Binding a mixed polar and nonpolar surface on Eco29kI

A surface that mixes hydrocarbon, charged groups and exposed backbone asks a binder to cover nonpolar patches without stranding polar atoms away from water. This site on the restriction endonuclease Eco29kI, from Actinomycetes, poses that problem across helices and loops.

Target sequence: MSAPDVYRPAFFDPLSTEHLTWIICRQFEEQPPVRLDTVMPSFEGPGLYAIYYEGDSCDLYRPLSGLTIPLYVGQSRSTNSATGRTNPSTRPLHSRVHQHRRSIIEGGLPPEEFSVRLLAMPDVHIDLGENGLRVGYQPVWNSVLNGFGSHEQGSTTRRSSRSKWDTVHEGRSRTYGAAKHDRDELIARATEAIRQQVERYNELPWHRTALE

Starting minibinder, 68 residues: MEEKKKKLEEETKELIEKYPKTEEGLKEALRQLKVAAVRIGFDPLSKAYFKLEKKLTKIIKEEFKKGQ

Predicted starting complex, target first:
């Protein structure tokens, strides 16, 4: 019997986080989409959300129209995970969606061509759903055109370079940052990423649906 | 170019037969048509693609209406 070369702590996964993640992602994608040009009634609580493109006027995003491939996956929690403090807003998910609607409008994008799906859930399940959707899709606004959601960060972000998202979709108040990114190169990378997302659509485990 | 169109037309016929003639079946057939077009390299922004999309939609909706 050989001695181990390195310490290996025990592994413990009592509920199969993989299968729980698939359940959460499937339930999330069963939620009805709500168009971003509508007035959403006020509602309470934290949760998971995703933004989808459903129009035909934005050539970059048109291949995604009608598919359940999100452009952006985000969340709003009841507590700050770094501090443990309770979120003082009673409507953190609702507020976050309205912030993003404003960003889409400011970026010169037609809000009537976008929709959002929402699912309220406890903070620990939000983590699983967010990870599942982000890893599974690598949404363009999370992974390629970064910076869509970062307007909530402090003044340090404003003094750095203009985000990739703001380079492609000009008009937000953050346009004063240093121009560091090549717009055409970003569009080309986003286009190829979208093509790959569409090509791999059927490979996601929660897409092996009851219709199969 | 013509080869890609023929392939996608064959896929469209298969998709019409594959899914239930319901609103959910239609949504899935339309999703799979776009996935097939991208896989084949057929432009999903072309007028030819939209004609296939409309044809698939019409056929499935007519069958759904008959089943009511």
């Amino acid at each position: 019997m050989s001695a181990p070369d390195v310490y290996r702590p025990a592994f413990f996964d009592p509920l199969s986080t993989e299968h729980l993640t698939w359940i959460i992602c499937r339930q999330f994608e069963e939620q009805p989409p709500v168009r971003l040009d509508t007035v959403m009634p006020s509602f309470e609580g934290p949760g998971l959300y995703a933004i989808y493109y459903e129009g035909d006027s934005c050539d970059l995003y048109r291949p995604l129209s009608g598919l359940t491939i999100p452009l952006y996956v985000g969340q709003s929690r009841s507590t700050n995970s770094a501090t443990g403090r309770t979120n003082p807003s009673t409507r953190p998910l609702h507020s976050r969606v309205h912030q993003h609607r404003r960003s889409i409008i400011e970026g010169g994008l037609p809000p009537e061509e976008f929709s959002v799906r929402l699912l309220a859930m406890p903070d620990v399940h939000i983590d699983l759903g967010e990870n599942g959707l982000r890893v599974g899709y690598q949404p363009v606004w999370n992974s390629v055109l970064n910076g869509f959601g970062s307007h909530e960060q402090g003044s340090t972000t404003r003094r750095s370079s203009r985000s990739k998202w703001d380079t492609v979709h000009e008009g937000r108040s953050r346009t004063y940052g240093a121009a560091k990114h090549d717009r055409d190169e970003l569009i080309a990378r986003a286009t190829e990423a979208i093509r790959q997302q569409v090509e791999r659509y059927n490979e996601l485990p929660w897409h092996r649906t009851a219709l199969e | 170019m013509e080869e890609k169109k023929k392939k996608l037309e064959e896929e469209t016929k298969e998709l019409i037969e594959k899914y239930p003639k319901t609103e959910e079946g239609l949504k899935e057939a339309l999703r799979q048509l776009k996935v097939a077009a991208v896989r084949i390299g057929f432009d999903p922004l072309s007028k030819a693609y939209f004609k296939l999309e409309k044809k698939l939609t019409k056929i499935i909706k007519e069958e759904f209406k008959k089943g009511q």

All structures and effects on binding here are computed from predictions of the interface, not measured.

At the start, the binder's second helix presents R31, Q32, K34, V35 and V38 to the target, while L45, in the following loop, rests against target R62. Each round makes a substitution in the parent, the best design so far.

1. R39K is predicted to improve binding greatly. On helix 2, the arginine only grazes target E199, whereas lysine settles against it. Both are positive, so the gain may reflect the fit of the smaller side chain. The interface also shifts: binder P44 gains contact with target P63 as K34 loses it, and binder L45 moves from target R62 to T191. K39 is carried forward.

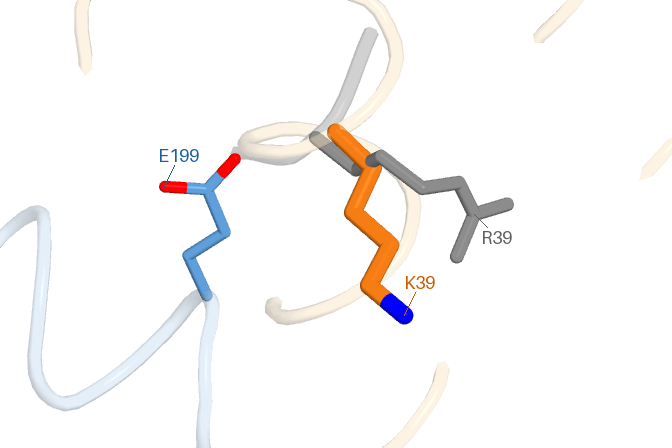
R39K beside target E199, with the old side chain gray, the new one orange and the target residue blue. These views use one predicted model apiece and draw its polar contacts as dashes; a bond that most other predictions lack is treated as absent in the text.

2. P44L leaves predicted binding about the same. This loop proline touches target P63 and R195. Leucine keeps only P63, while binder K34 gains packing and a backbone hydrogen bond with that same target residue. The changes may offset each other, and the parent keeps proline.

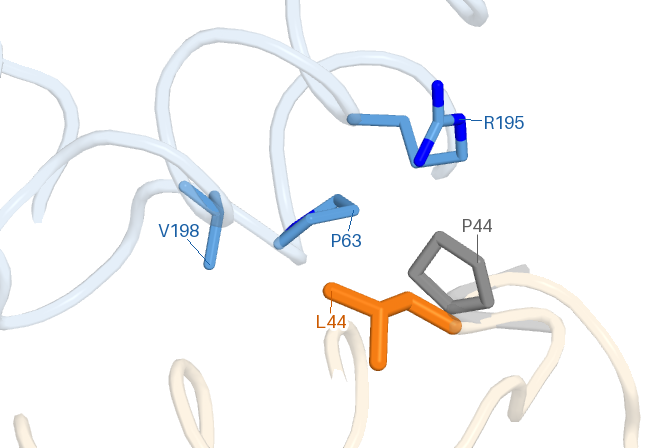
P44L with target P63, R195 and V198.

3. K34L is predicted to impair binding severely. In the parent, this helix 2 lysine hydrogen-bonds to the backbone of target R62 and S65 and lies against L67. Leucine offers hydrocarbon but no side-chain donor for backbone carbonyls, which may be why the variant cannot be placed reliably on the target.

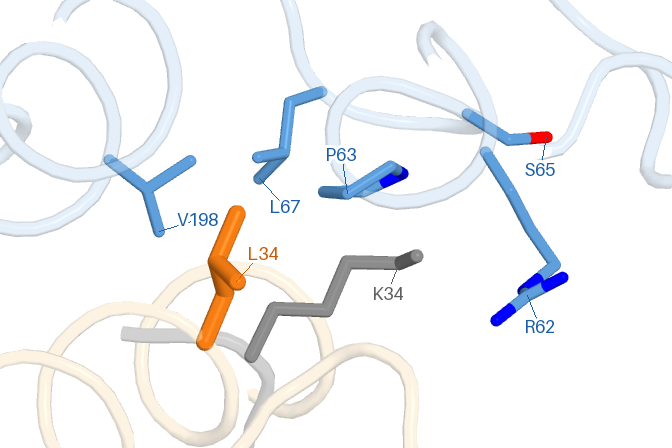
K34L laid onto the parent's pose, with target R62, P63, S65, L67 and V198.

4. With V38Q, binding is predicted to be greatly impaired. Valine on helix 2 nestles against target V198 and E199. Glutamine is longer and polar, probably a poor match for a close nonpolar contact, although its own position remains uncertain.

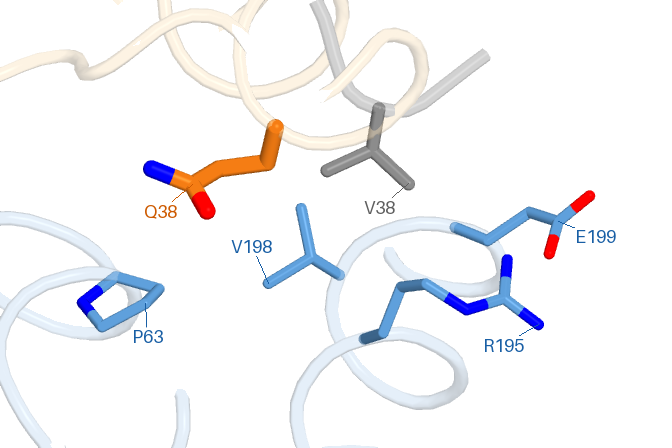
V38Q with target P63, R195, V198 and E199.

5. Y19N sharply impairs predicted binding. The tyrosine sits in a binder loop and contacts target L211, and without it no dependable complex emerges. A small amide cannot replace an aromatic face against leucine, though the ring might also support the binder's own fold.

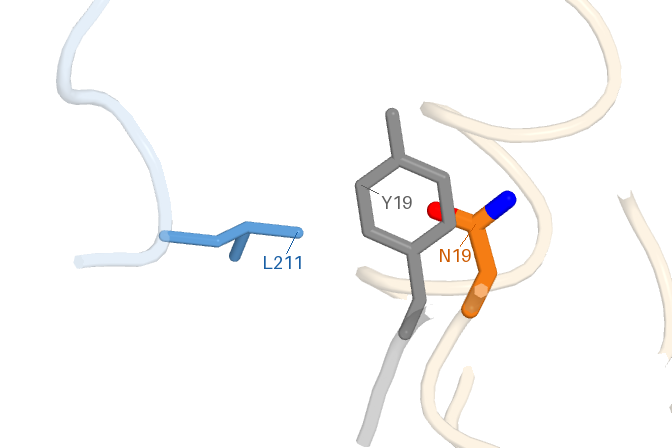
Y19N laid onto the parent's pose, near target L211.

6. E28M makes little difference to predicted binding and is not kept. Glutamate on helix 2 touches target L211, while methionine finds no lasting partner. That contact appears dispensable, and a hydrophobic side chain near a leucine need not engage it.

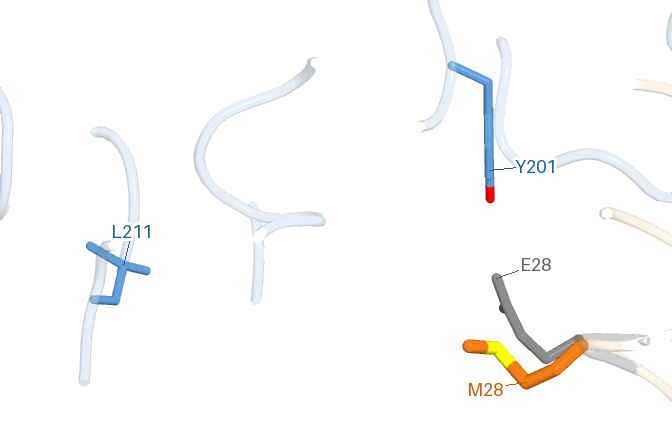
E28M with target Y201 and L211.

7. K39H is predicted to impair binding greatly. Histidine retains lysine's packing against target E199 and adds a hydrogen bond to its backbone. Elsewhere, binder K34 gains packing and a backbone hydrogen bond with target P63, binder P44 loses P63, and binder L45 returns from target T191 to R62. This resembles the starting arrangement, suggesting that overall seating matters more than added hydrogen bonds. Histidine is also mostly neutral, which may weaken attraction to the glutamate.

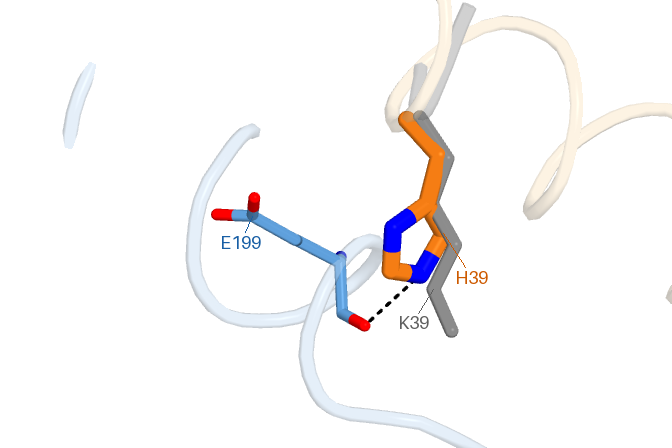
K39H beside target E199.

8. For K34G, the prediction is severely impaired binding. Glycine removes the side chain that reaches target L67 and the backbone of R62 and S65, and no clear binding geometry remains. Its flexibility may also destabilize helix 2.

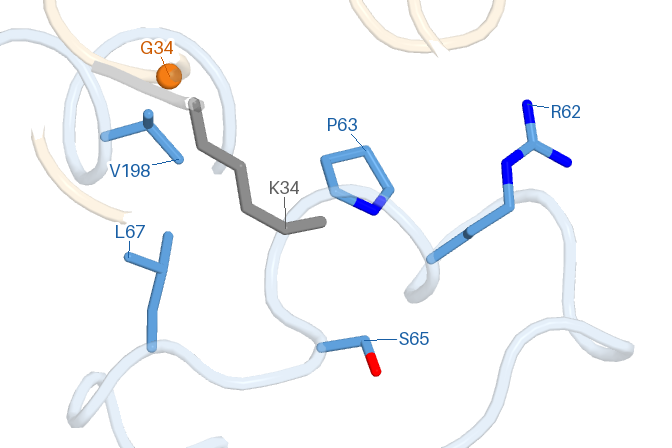
K34G laid onto the parent's pose, with target R62, P63, S65, L67 and V198.

9. V35M is predicted to impair binding heavily. This helix 2 valine sits against target Y201, whereas the methionine variant has no trustworthy placement. Both residues are nonpolar, so the likely requirement is a compact shape.

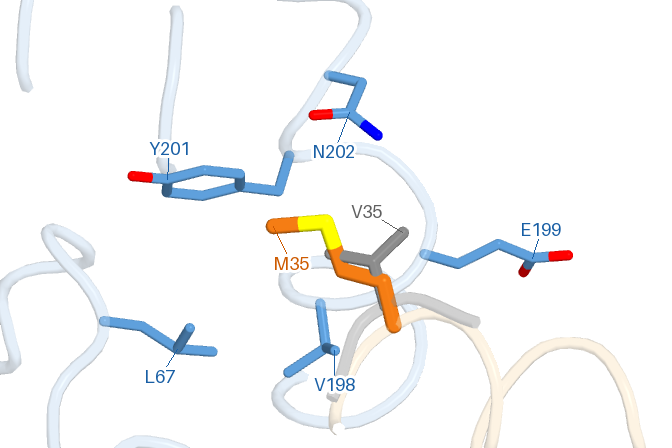
V35M with target L67, V198, E199, Y201 and N202.

10. E24F impairs predicted binding. Neither glutamate nor phenylalanine at this helix 2 position touches the target consistently, so the contacts do not explain the loss.

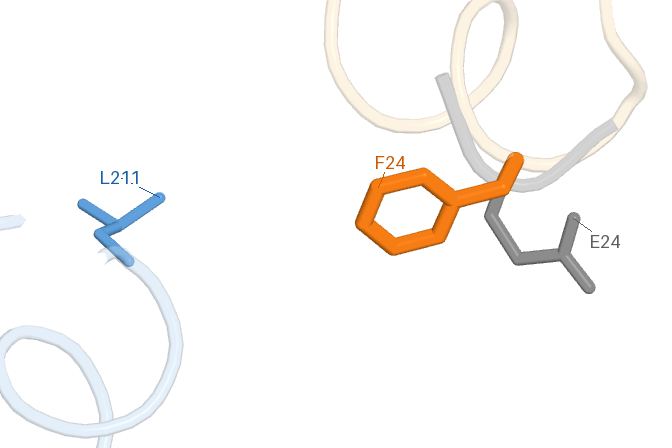
E24F with target L211.

11. V38R is expected to impair binding greatly. Valine's fit against target V198 and E199 gives way to an unresolved interface, even though arginine could in principle pair with the glutamate. As with glutamine, a long polar side chain seems ill suited to this space.

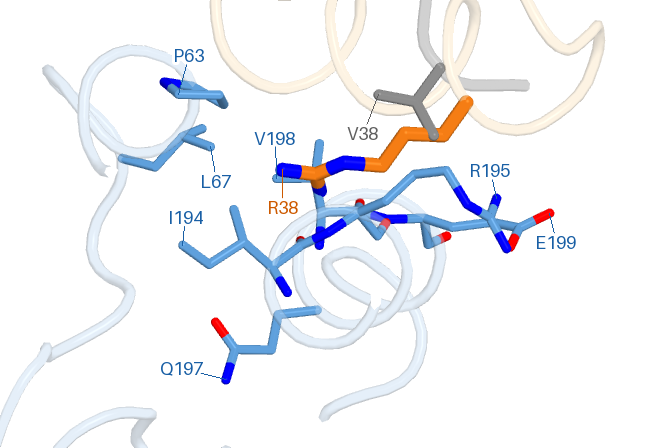
V38R laid onto the parent's pose, among target residues including R195, V198 and E199.

12. K34N strongly impairs predicted binding, leaving the complex poorly defined. Asparagine can donate hydrogen bonds but is probably too short to reach the backbone of target R62 and S65 while covering L67. Together with leucine and glycine, it suggests that this position needs lysine's combination of reach and a charged tip.

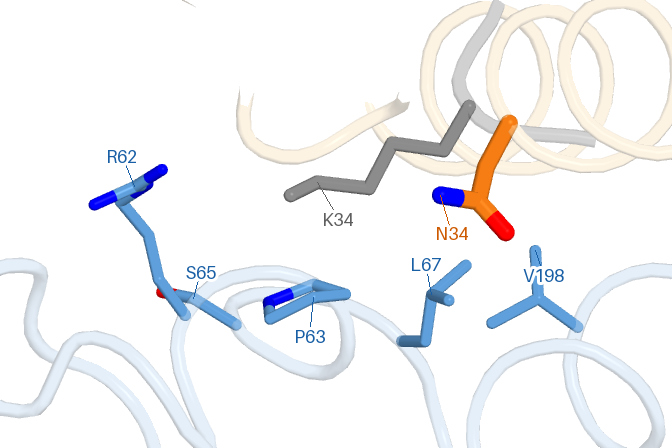
K34N laid onto the parent's pose, with target R62, P63, S65, L67 and V198.

13. With V35H, predicted binding is severely impaired. Histidine might be imagined stacking on target Y201, where valine packs, but no reliable arrangement appears. Methionine and histidine differ chemically yet are both larger than valine, which points to crowding.

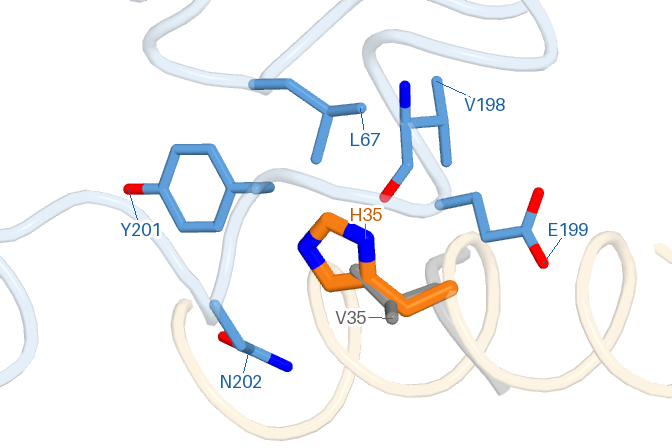
V35H with target L67, V198, E199, Y201 and N202.

14. F50R is predicted to leave binding essentially unchanged. Phenylalanine on helix 3 lies against target D56 and R62. Arginine keeps the R62 contact and forms salt bridges with target D56 and D59, but also brings its positive charge close to that of R62. Repulsion and the cost of shedding water may cancel the attraction. F50 stays.

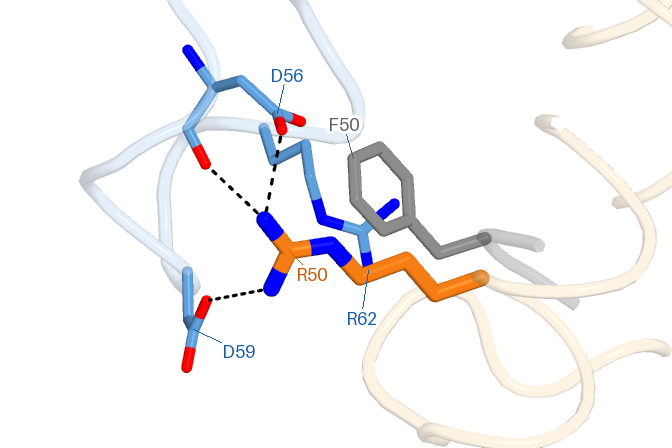
F50R with target D56, D59 and R62.

15. Q32N is predicted to impair binding. Both amides hydrogen-bond from helix 2 to target N202, so the contacts alone do not separate them. Asparagine, one methylene shorter, may make the bond with poorer geometry.

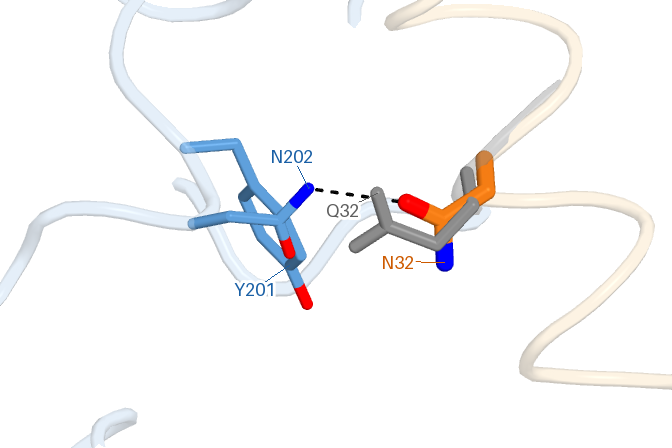
Q32N with target Y201 and N202.

16. R31M impairs computed binding. Arginine on helix 2 hydrogen-bonds to the backbone of target G66 and leans on L67. Methionine keeps L67 and adds target T68 and Y201, but loses the hydrogen bond. Broader packing apparently does not repay the loss of that bond or of the charge.

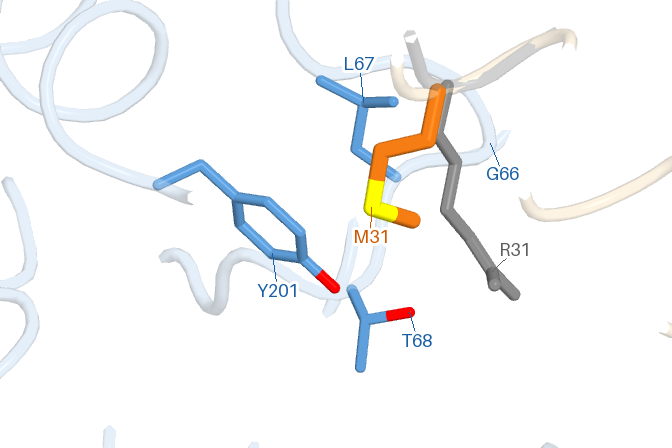
R31M with target G66, L67, T68 and Y201.

17. L45T is predicted to improve binding. Leucine in this loop touches target P63 and T191, while threonine touches only P63. Losing a contact does not itself explain a gain, but a smaller, more polar residue may suit the loop's shape or its exposure to water. T45 is kept.

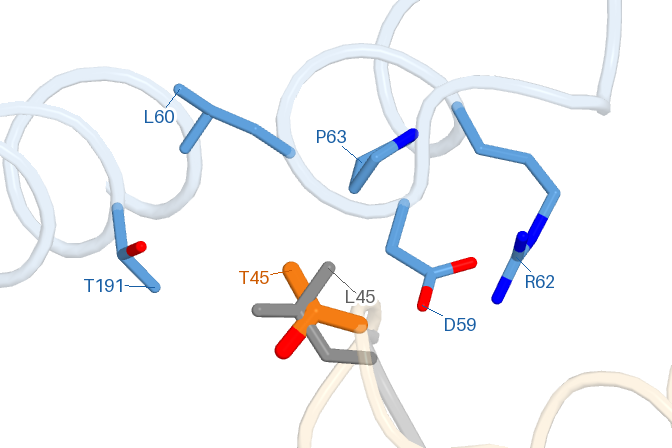
L45T with target D59, L60, R62, P63 and T191.

The best design overall carries R39K/L45T and is predicted to bind far better than the starting design.

Final sequence: MEEKKKKLEEETKELIEKYPKTEEGLKEALRQLKVAAVKIGFDPTSKAYFKLEKKLTKIIKEEFKKGQ

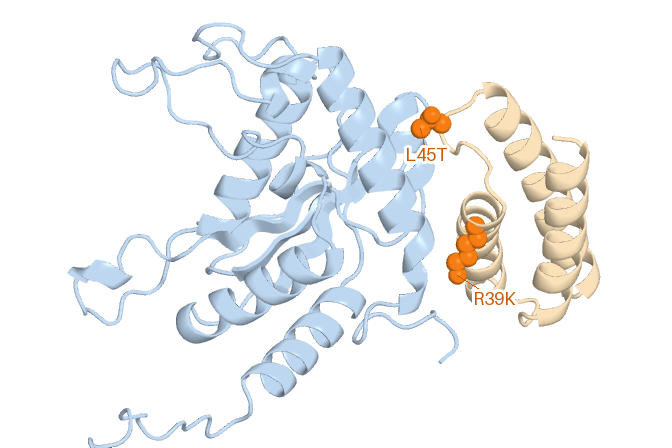
The final complex, with the target pale blue, the binder pale orange and the R39K/L45T side chains as orange spheres.

The predictions favor an interface carried by helix 2, with long positive side chains reaching the target's backbone and compact nonpolar ones against its helix. In the final design, binder R31 and K34 hydrogen-bond to the backbone of target G66 and R62, respectively, and both cover L67. Binder V35 meets target Y201, and binder V38 meets target R195, V198 and E199. Glutamine is preferred to asparagine at binder position 32, opposite target N202, and lysine to arginine or histidine at 39, opposite target E199.

Beyond that helix, the predictions favor threonine over leucine at binder position 45, which joins P44 against target P63, and they favor keeping binder Y19 and E24. On helix 3, K47 forms a salt bridge with target D59, though its contribution is untested, and F50 rests on target D56 and R62. Binder positions 28, 44 and 50 each tolerate the one alternative tried. The changes to avoid are enlarging either valine, removing the long charged side chains at 31 and 34, and adding a hydrogen bond or extra packing at the expense of an existing fit.